The starting design is a 74-residue minibinder that lays two helices against a phosphoesterase from Spirochaetia.

Target: MLPTLILASDIHGSAFALHLLVGRAKQYQAEKILIAGDLCPPDSPEFRTLLTQEAETLLVRGNCDGSYEFSNAKIHLPPLVQRLQWGERTLVMTHGDRFPSPYGLDMKTGDIFISGHTHTPHLARQEDGIITINPGSTTFPRTPLGPTYALLFEEGISIRSLDDDRPLPSMQYYFM

Starting design: MKKYEEAFLFGRLSMAQVINNDPKSKRMRERARHHAEQIVGFFKRMGLEDTEDFRENLKLIEELEKEIERRVRE

Here is the predicted structure of the unmutated complex.
């Protein structure tokens, strides 16, 4: 049985958004929250507790994530790329500023490329069979659909409203 | 909505941290404004502006904004 994962991005230091996201992780019994960059953590015990104790998180560094900011927040500066095995698929997560596509990241058909940066949700199966997803921003959405996150679960992927957890129109992909 | 009360509290605490760190920094004041906008934006998108929860949060946010302005003038 594959674990459920929460995918999110571009939190930009919002304890409000992070609290909602942790609530979604508890609701779906998610094993981890994967954050595709621009966490921008404040020096805040409340934010740190949410990030490190209330959930299991996996981070990549975004273009707005600075080493001084992370040091002050007492959070280790994450790498530019993360790789995680999820069943037979490899998940590759970047922020999307330096690595905007799967090109050069040693990915194969059925693997999942996770990115952020644009603050705009995206979900597609590419011609080579790699699945690309951007969960959008939890905090500063650039679409009228509002703040978003995504579920990765055994049956597929769903991008959802962070506010009320409604699935976004045409933003679901089901595995075969 | 009780399941959101802690999120609102954390958002307001993030604003309050600006008061204690560097209220004269334009960047820090901008961060405080963004925290406030997220809380207010949630109520607007959810259609909850006509609630006691919104009025209370707005009042507390405005008090924090006034305190930030006071510290800038010191």
């Amino acid at each position: 049985m594959l674990p459920t994962l929460i995918l999110a991005s571009d939190i930009h230091g919002s304890a409000f958004a992070l609290h909602l996201l942790v609530g979604r992780a508890k609701q779906y019994q998610a094993e981890k929250i994967l954050i595709a960059g621009d966490l921008c953590p404040p020096d805040s015990p409340e934010f740190r507790t949410l990030l490190t104790q209330e959930a299991e998180t996996l981070l990549v560094r975004g273009n707005c994530d600075g080493s001084y900011e992370f040091s002050n927040a007492k959070i280790h500066l994450p790498p530019l790329v993360q790789r995680l095995q999820w069943g037979e698929r490899t998940l590759v997560m970047t922020h999307g500023d330096r690595f905007p596509s799967p090109y050069g990241l040693d990915m194969k058909t059925g693997d999942i490329f996770i990115s952020g940066h644009t603050h705009t949700p995206h979900l597609a199966r590419q011609e080579d069979g790699i699945i690309t997803i951007n969960p959008g921003s939890t905090t500063f959405p650039r679409t009228p659909l509002g703040p978003t996150y995504a579920l990765l679960f055994e049956e597929g992927i769903s991008i959802r409203s962070l506010d009320d957890d409604r699935p976004l129109p045409s933003m679901q992909y089901y595995f075969m | 909505m009780k399941k959101y009360e802690e999120a609102f509290l954390f958002g307001r605490l993030s604003m309050a941290q600006v008061i204690n760190n560097d209220p004269k920094s334009k960047r820090m004041r901008e961060r405080a404004r963004h925290h406030a906008e997220q809380i207010v934006g949630f109520f607007k998108r959810m259609g909850l502006e006509d609630t006691e929860d919104f009025r209370e949060n707005l009042k507390l946010i405005e008090e924090l904004e006034k305190e930030i302005e006071r510290r800038v003038r010191e």

The binder's first helix runs across target F16, H19 and L20 toward S44 and E46. Its second helix also meets target F16 and reaches the loops carrying F140, P147 and D163. All structures and binding outcomes here are computed predictions, not measurements. Each trial makes one or more replacements in the template, meaning the best design so far.

## Trial 1: Q17->E

Binder Q17, in the first helix, hydrogen-bonds to target S44 and E46. Under Q17->E, interaction with the target is predicted to be disfavoured, so the template stays. The variant cannot be placed reliably, but a negative charge beside target E46 is a plausible source of repulsion.

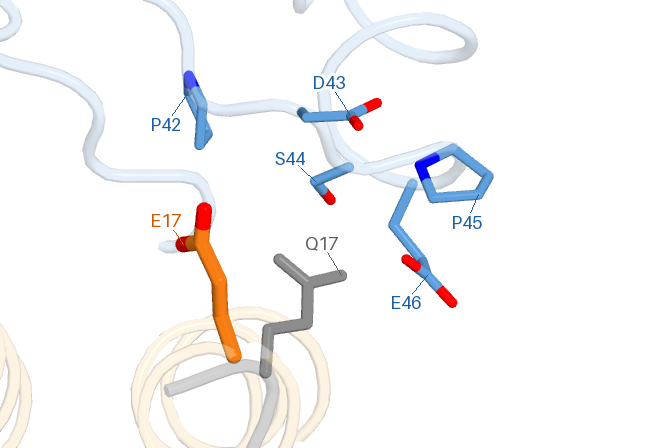
Q17->E near target P42, D43, S44, P45 and E46, with the old side chain gray, the new one orange and target residues blue. Only one of the repeated predictions is pictured each time, with dashes for its possible hydrogen bonds; some don't hold up in repeat predictions, and the text doesn't count them.

## Trial 2: F10->Y

Binder F10, in the first helix, rests against target A15, H19, E46 and L50. F10->Y appears to improve predicted binding and enters the template. Tyrosine keeps the same partners, while binder Q17 loses its packing against target S44. A hydroxyl may suit this partly polar patch, though no new hydrogen bond explains the gain.

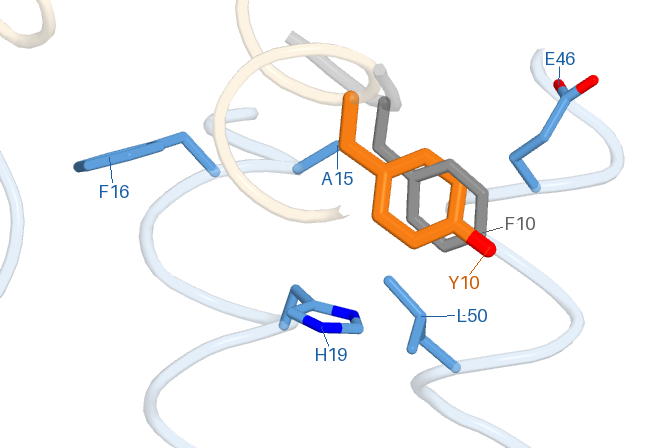
F10->Y among target A15, F16, H19, E46 and L50.

## Trial 3: F42->Y

Binder F42, in the second helix, lies against target F16 and D163. In the F42->Y variant, the modelled hold on the target is much weaker, and F42 stays. No dependable binding geometry emerges. The addition that helped at position 10 may find no room here, or may bury a polar group without a suitable partner.

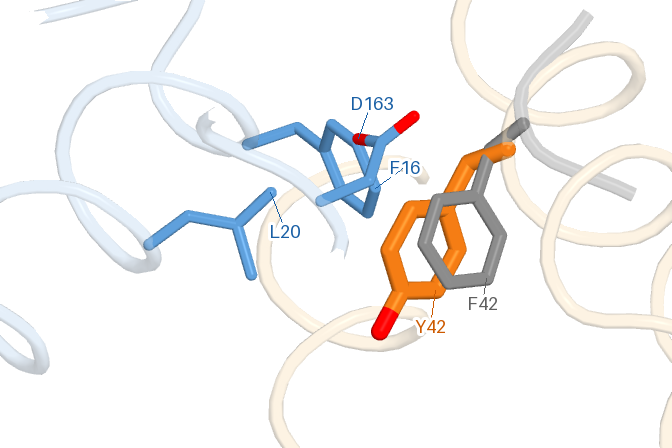
F42->Y beside target F16, L20 and D163.

## Trial 4: L13->P

Binder L13 touches target E46 from within the first helix. With L13->P, interaction is expected to be strongly disfavoured, and the replacement is dropped. Its contacts are uncertain. Proline lacks the backbone amide hydrogen that a helix uses for bonding, so it probably distorts this part of the binding face.

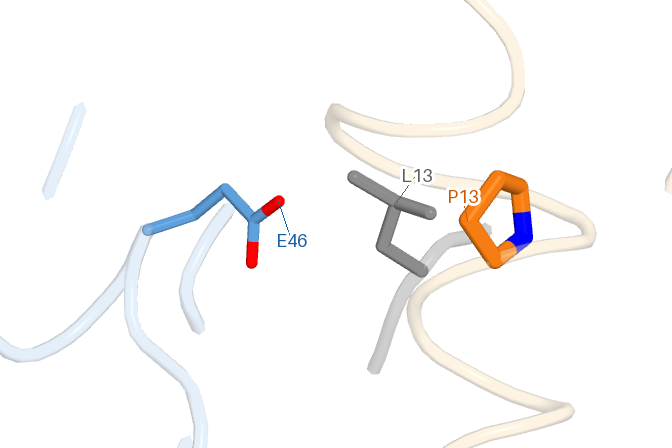
L13->P, laid onto the earlier design's pose, near target E46.

## Trial 5: L13->N/R31->M

Binder L13 contacts target E46, while binder R31, in the second helix, only grazes target C40 and E69. L13->N/R31->M appears to improve computed binding, and both replacements are carried forward.

N13 still meets target E46, and M31 has no lasting contact. Elsewhere, binder S14 gains a hydrogen bond to target S44, binder V18 settles against target P42, and binder N21 bonds to the backbone of target D43. Closer seating along this loop may explain the gain, but neither replacement can take the credit alone.

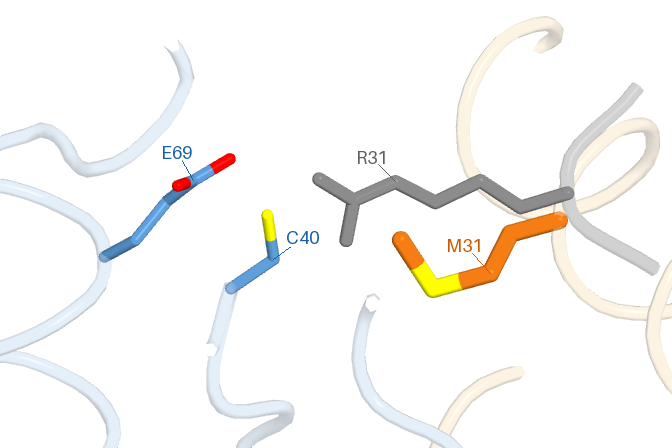
R31->M with target C40 and E69.

## Trial 6: Y4->F/M46->Q

Binder Y4, early in the first helix, touches target L20 and hydrogen-bonds to the backbone of target D163. Binder M46, in the second, lies against target D163 and D164. In the Y4->F/M46->Q variant, the predicted hold is about unchanged, and the template is kept.

F4 makes no persistent contact, Q46 merely brushes target D163, and binder E6 and A7 lose some packing. Binder Y10 may compensate, adding contacts with target A15 and F16 and a hydrogen bond to H19.

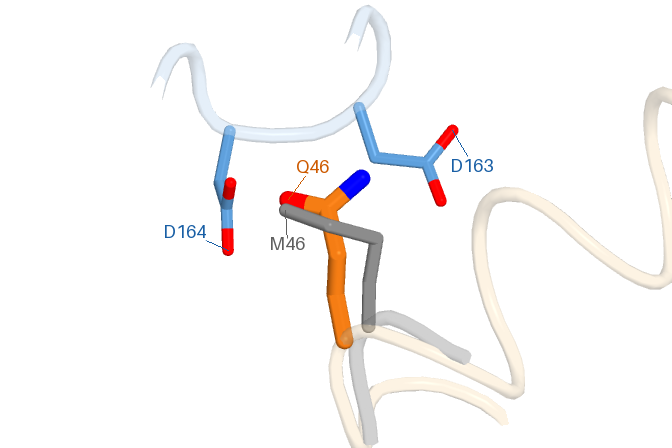
M46->Q beside target D163 and D164.

## Trial 7: F42->V

The ring of binder F42 spans target F16 and D163. Under F42->V, interaction is predicted to be strongly disfavoured, so the template stands. The model gives no trustworthy placement. Valine is short and branches next to the backbone, so it may both miss the ring's contacts and sit poorly in the helix.

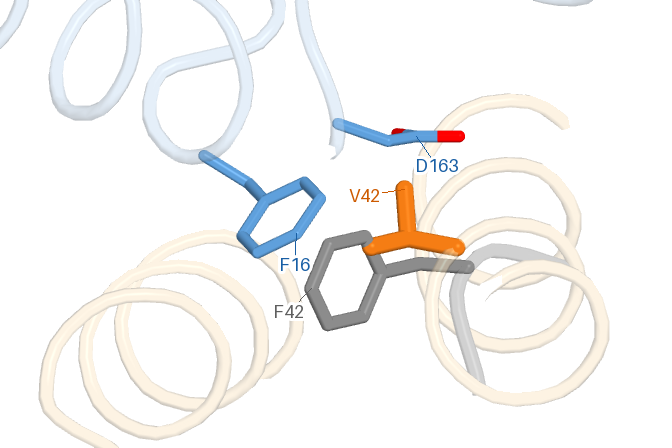
F42->V, laid onto the earlier design's pose, with target F16 and D163.

## Trial 8: F42->S

Here a small polar residue replaces binder F42 against target F16 and D163. F42->S appears to impair modelled binding and is not kept.

Serine still touches target F16 and adds a hydrogen bond to D163, which may be why it costs less than valine. Binder R45 shifts from target P147 to G146, and binder M31 reaches target F140. Binder E6 loses its bond to target H19, and binder F8 leaves target F16, suggesting that the ring helps seat both helices.

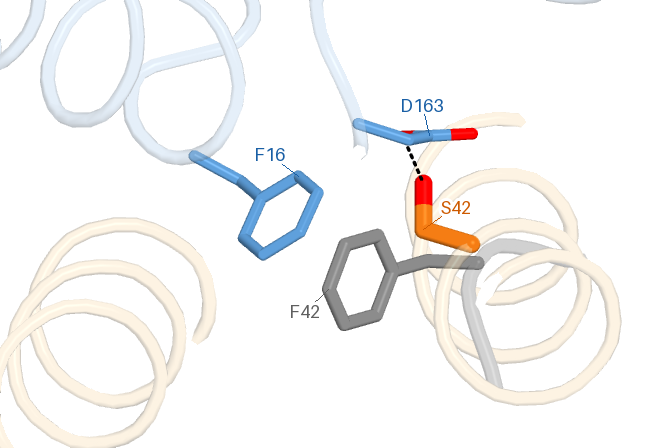
F42->S with target F16 and D163.

## Trial 9: R45->Y

Binder R45, in the second helix, leans on target P147 and forms a salt bridge with target D163. In the R45->Y variant, the computed hold is far weaker, and arginine stays. No reliable arrangement is found. Tyrosine cannot supply the positive charge, making the lost salt bridge a likely cause.

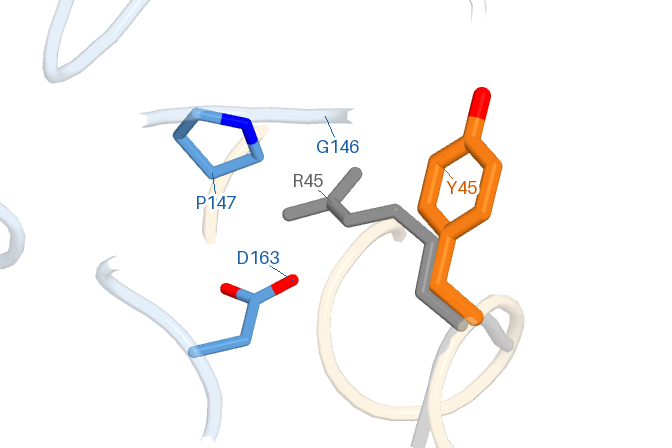
R45->Y, laid onto the earlier design's pose, near target G146, P147 and D163.

## Trial 10: G11->Y

Binder G11, in the first helix, makes only glancing contact with target A15 and F16. With G11->Y, interaction is expected to be heavily disfavoured, so glycine remains.

Despite its size, tyrosine engages those residues no better. Binder A7 loses target L20 and binder V18 loses target P42, although binder Q38 gains a bond to the backbone of target T138. Losses on both sides of position 11 suggest that added bulk displaces the helix.

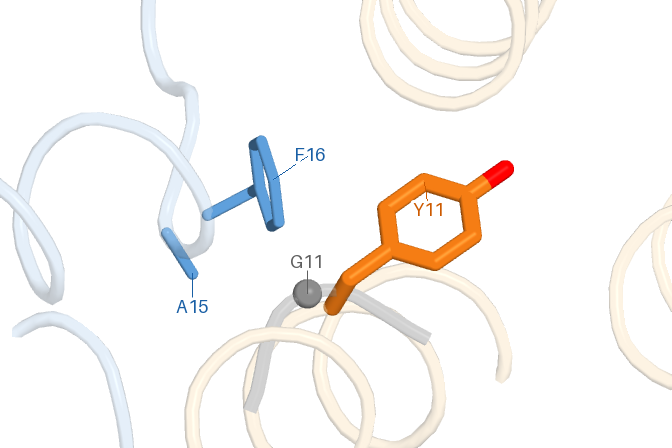
G11->Y facing target A15 and F16.

## Trial 11: F42->I

Isoleucine keeps a hydrophobic side chain where binder F42 meets target F16 and D163. F42->I appears to impair predicted binding severely and is set aside. Its position on the target is unresolved. As with valine, a branched side chain seems a poor substitute for a flat ring, so hydrophobicity alone is probably insufficient.

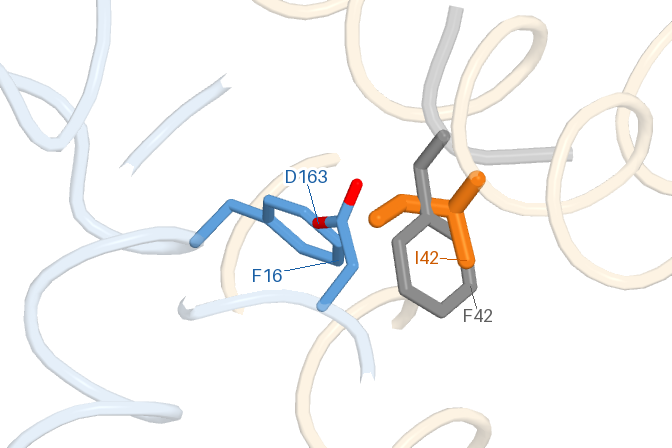
F42->I beside target F16 and D163.

## Trial 12: Q38->N

Binder Q38, in the second helix, hydrogen-bonds to target S14 and nestles against target F16 and T139. In the Q38->N variant, the modelled hold is much weaker, and Q38 is retained.

Asparagine keeps the bond to target S14 and adds one to the T139 backbone, but loses both packing contacts. Glutamine's extra methylene probably lets it bond and pack at once, a benefit that another hydrogen bond does not replace.

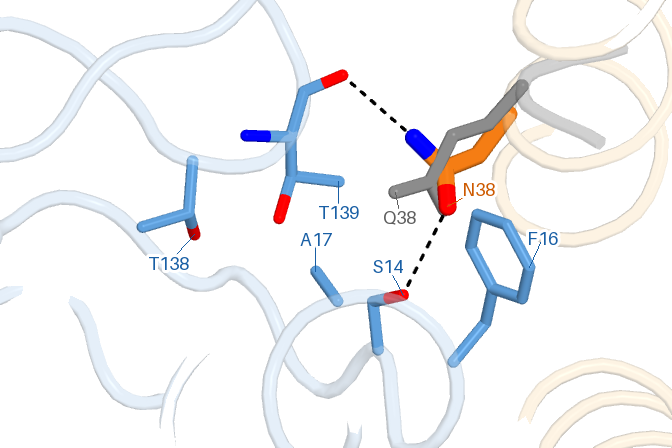
Q38->N among target S14, F16, A17, T138 and T139.

## Trial 13: E6->Y/Y10->F

In the first helix, binder E6 touches and hydrogen-bonds to target H19, while binder Y10 contacts target H19, E46 and L50. Under E6->Y/Y10->F, interaction is predicted to be disfavoured, and neither replacement is kept.

Y6 meets target H19 without the bond. F10 adds target A15 and F16, and binder M31 reaches target F140, but binder Y4 loses target L20 and D163, and binder A7 loses target H19. Undoing the favourable Y10 may contribute, though the two effects cannot be separated.

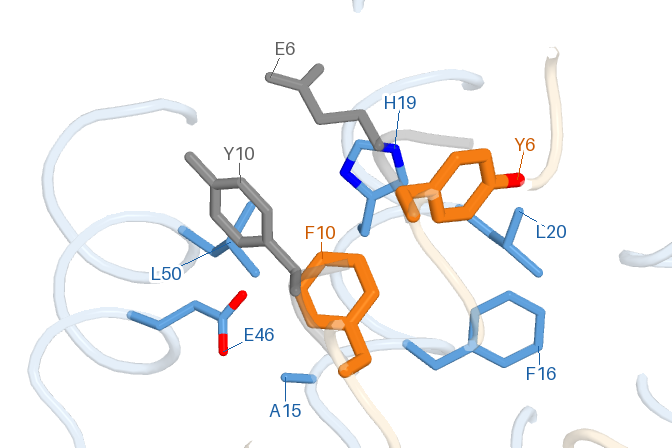
E6->Y/Y10->F with target A15, F16, H19, L20, E46 and L50.

## Trial 14: E6->H

Binder E6, the hydrogen-bond partner of target H19, now changes alone. E6->H appears to impair computed binding greatly, leaving the template as it is.

Histidine touches target H19 but does not bond to it. Binder Y4 again loses its contacts and binder A7 leaves target L20, while binder Y10 and M31 gain target A15 and F140, respectively. A ring at position 6 may unsettle this end of the helix, though the contacts do not explain why this costs more than the preceding pair.

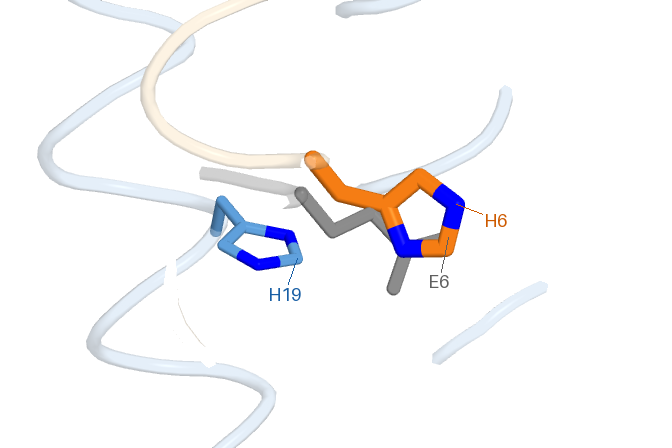
E6->H next to target H19.

## Trial 15: A7->N/R45->W

Binder A7, in the first helix, tucks among target F16, H19 and L20. Binder R45 touches target P147 and pairs with D163. In the A7->N/R45->W variant, the expected hold is far weaker, and both replacements are discarded. There is no convincing model of the complex. Asparagine may crowd a snug site and tryptophan cannot form the salt bridge, so either or both could be responsible.

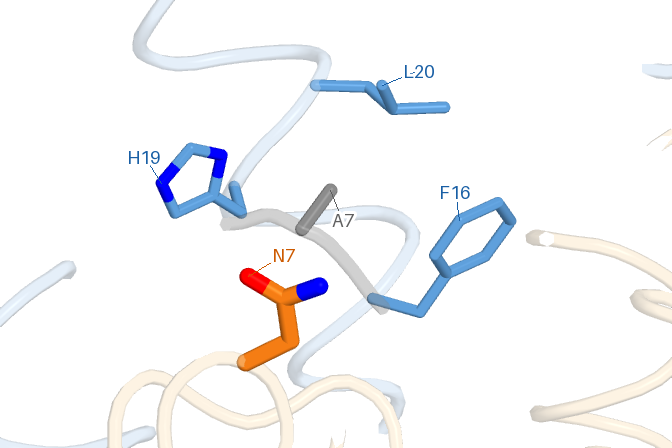
A7->N, laid onto the earlier design's pose, among target F16, H19 and L20.

## Trial 16: F42->W/M46->E

Binder F42 contacts target F16 and D163, and binder M46, one turn along, contacts target D163 and D164. With F42->W/M46->E, interaction is predicted to be strongly disfavoured, so the template stays. The new contacts cannot be assigned with confidence. Tryptophan may be too large, and glutamate may be repelled by the two aspartates, but neither effect is isolated.

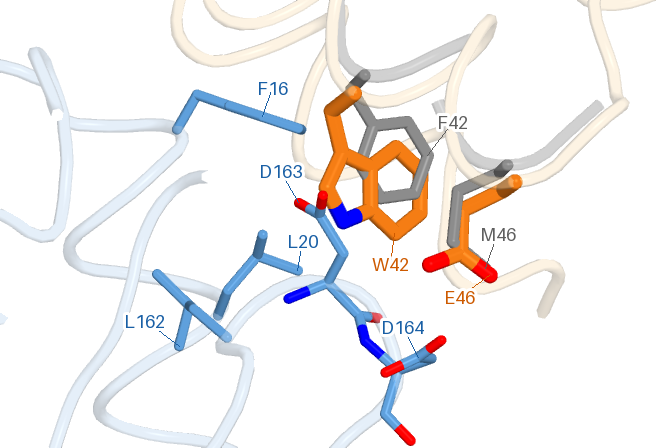
F42->W/M46->E, laid onto the earlier design's pose, near target F16, L20, L162, D163 and D164.

## Trial 17: F8->I

Binder F8, in the first helix, rests on target F16. F8->I appears to improve predicted binding greatly and joins the template.

Isoleucine keeps the contact with target F16. The only added contact puts binder K3 near target R24, a pairing of like charges that would not explain the gain. The smaller side chain may simply fit better beside the target's ring.

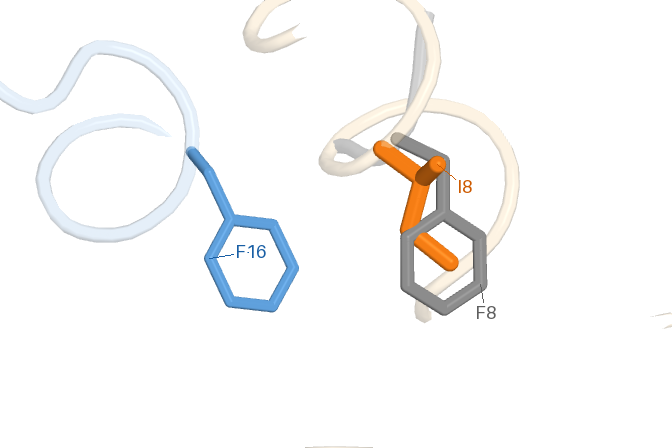
F8->I against target F16.

## The final design

The best design overall carries F8->I/F10->Y/L13->N/R31->M. It is predicted to bind far better than the start, and its interface is modelled with confidence.

Final design: MKKYEEAILYGRNSMAQVINNDPKSKRMREMARHHAEQIVGFFKRMGLEDTEDFRENLKLIEELEKEIERRVRE

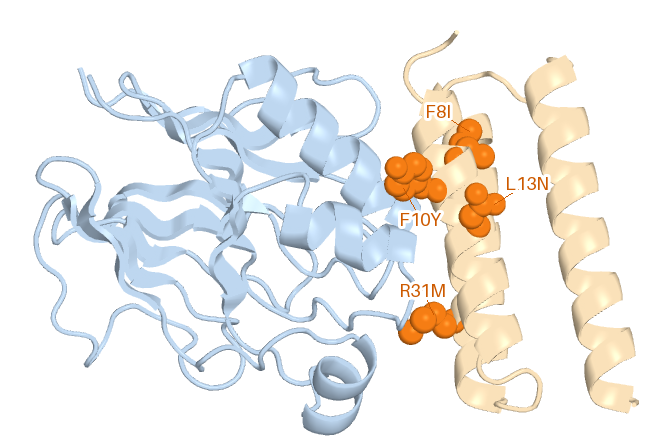
The whole final complex, with the target pale blue, the binder pale orange and side chains that differ from the start as orange spheres.

## What this target wants

The predictions favour a close fit around target F16, supplied by binder A7, I8, Q38, I39 and F42. They prefer isoleucine to phenylalanine at 8, glutamine to the shorter asparagine at 38, and phenylalanine to every alternative tried at 42. Binder position 11 is best left small, as is probably 7, which changes only in a pair.

Around that centre, they favour polar side chains matched to their neighbours: binder E6 at target H19, binder Y10 across target H19, E46 and L50, and a positive binder R45 at target D163. Binder S14, Q17, V18 and N21 line the target stretch from P42 to P45. Binder E6 and Q17 end up packing without their original hydrogen bonds, so those bonds may not be their whole contribution.

The predictions argue against proline within the first helix, a ring at binder position 6 or 11, and loss of the arginine at 45. They also discourage negative charge facing the target's acidic residues, at binder position 17 and possibly at 46.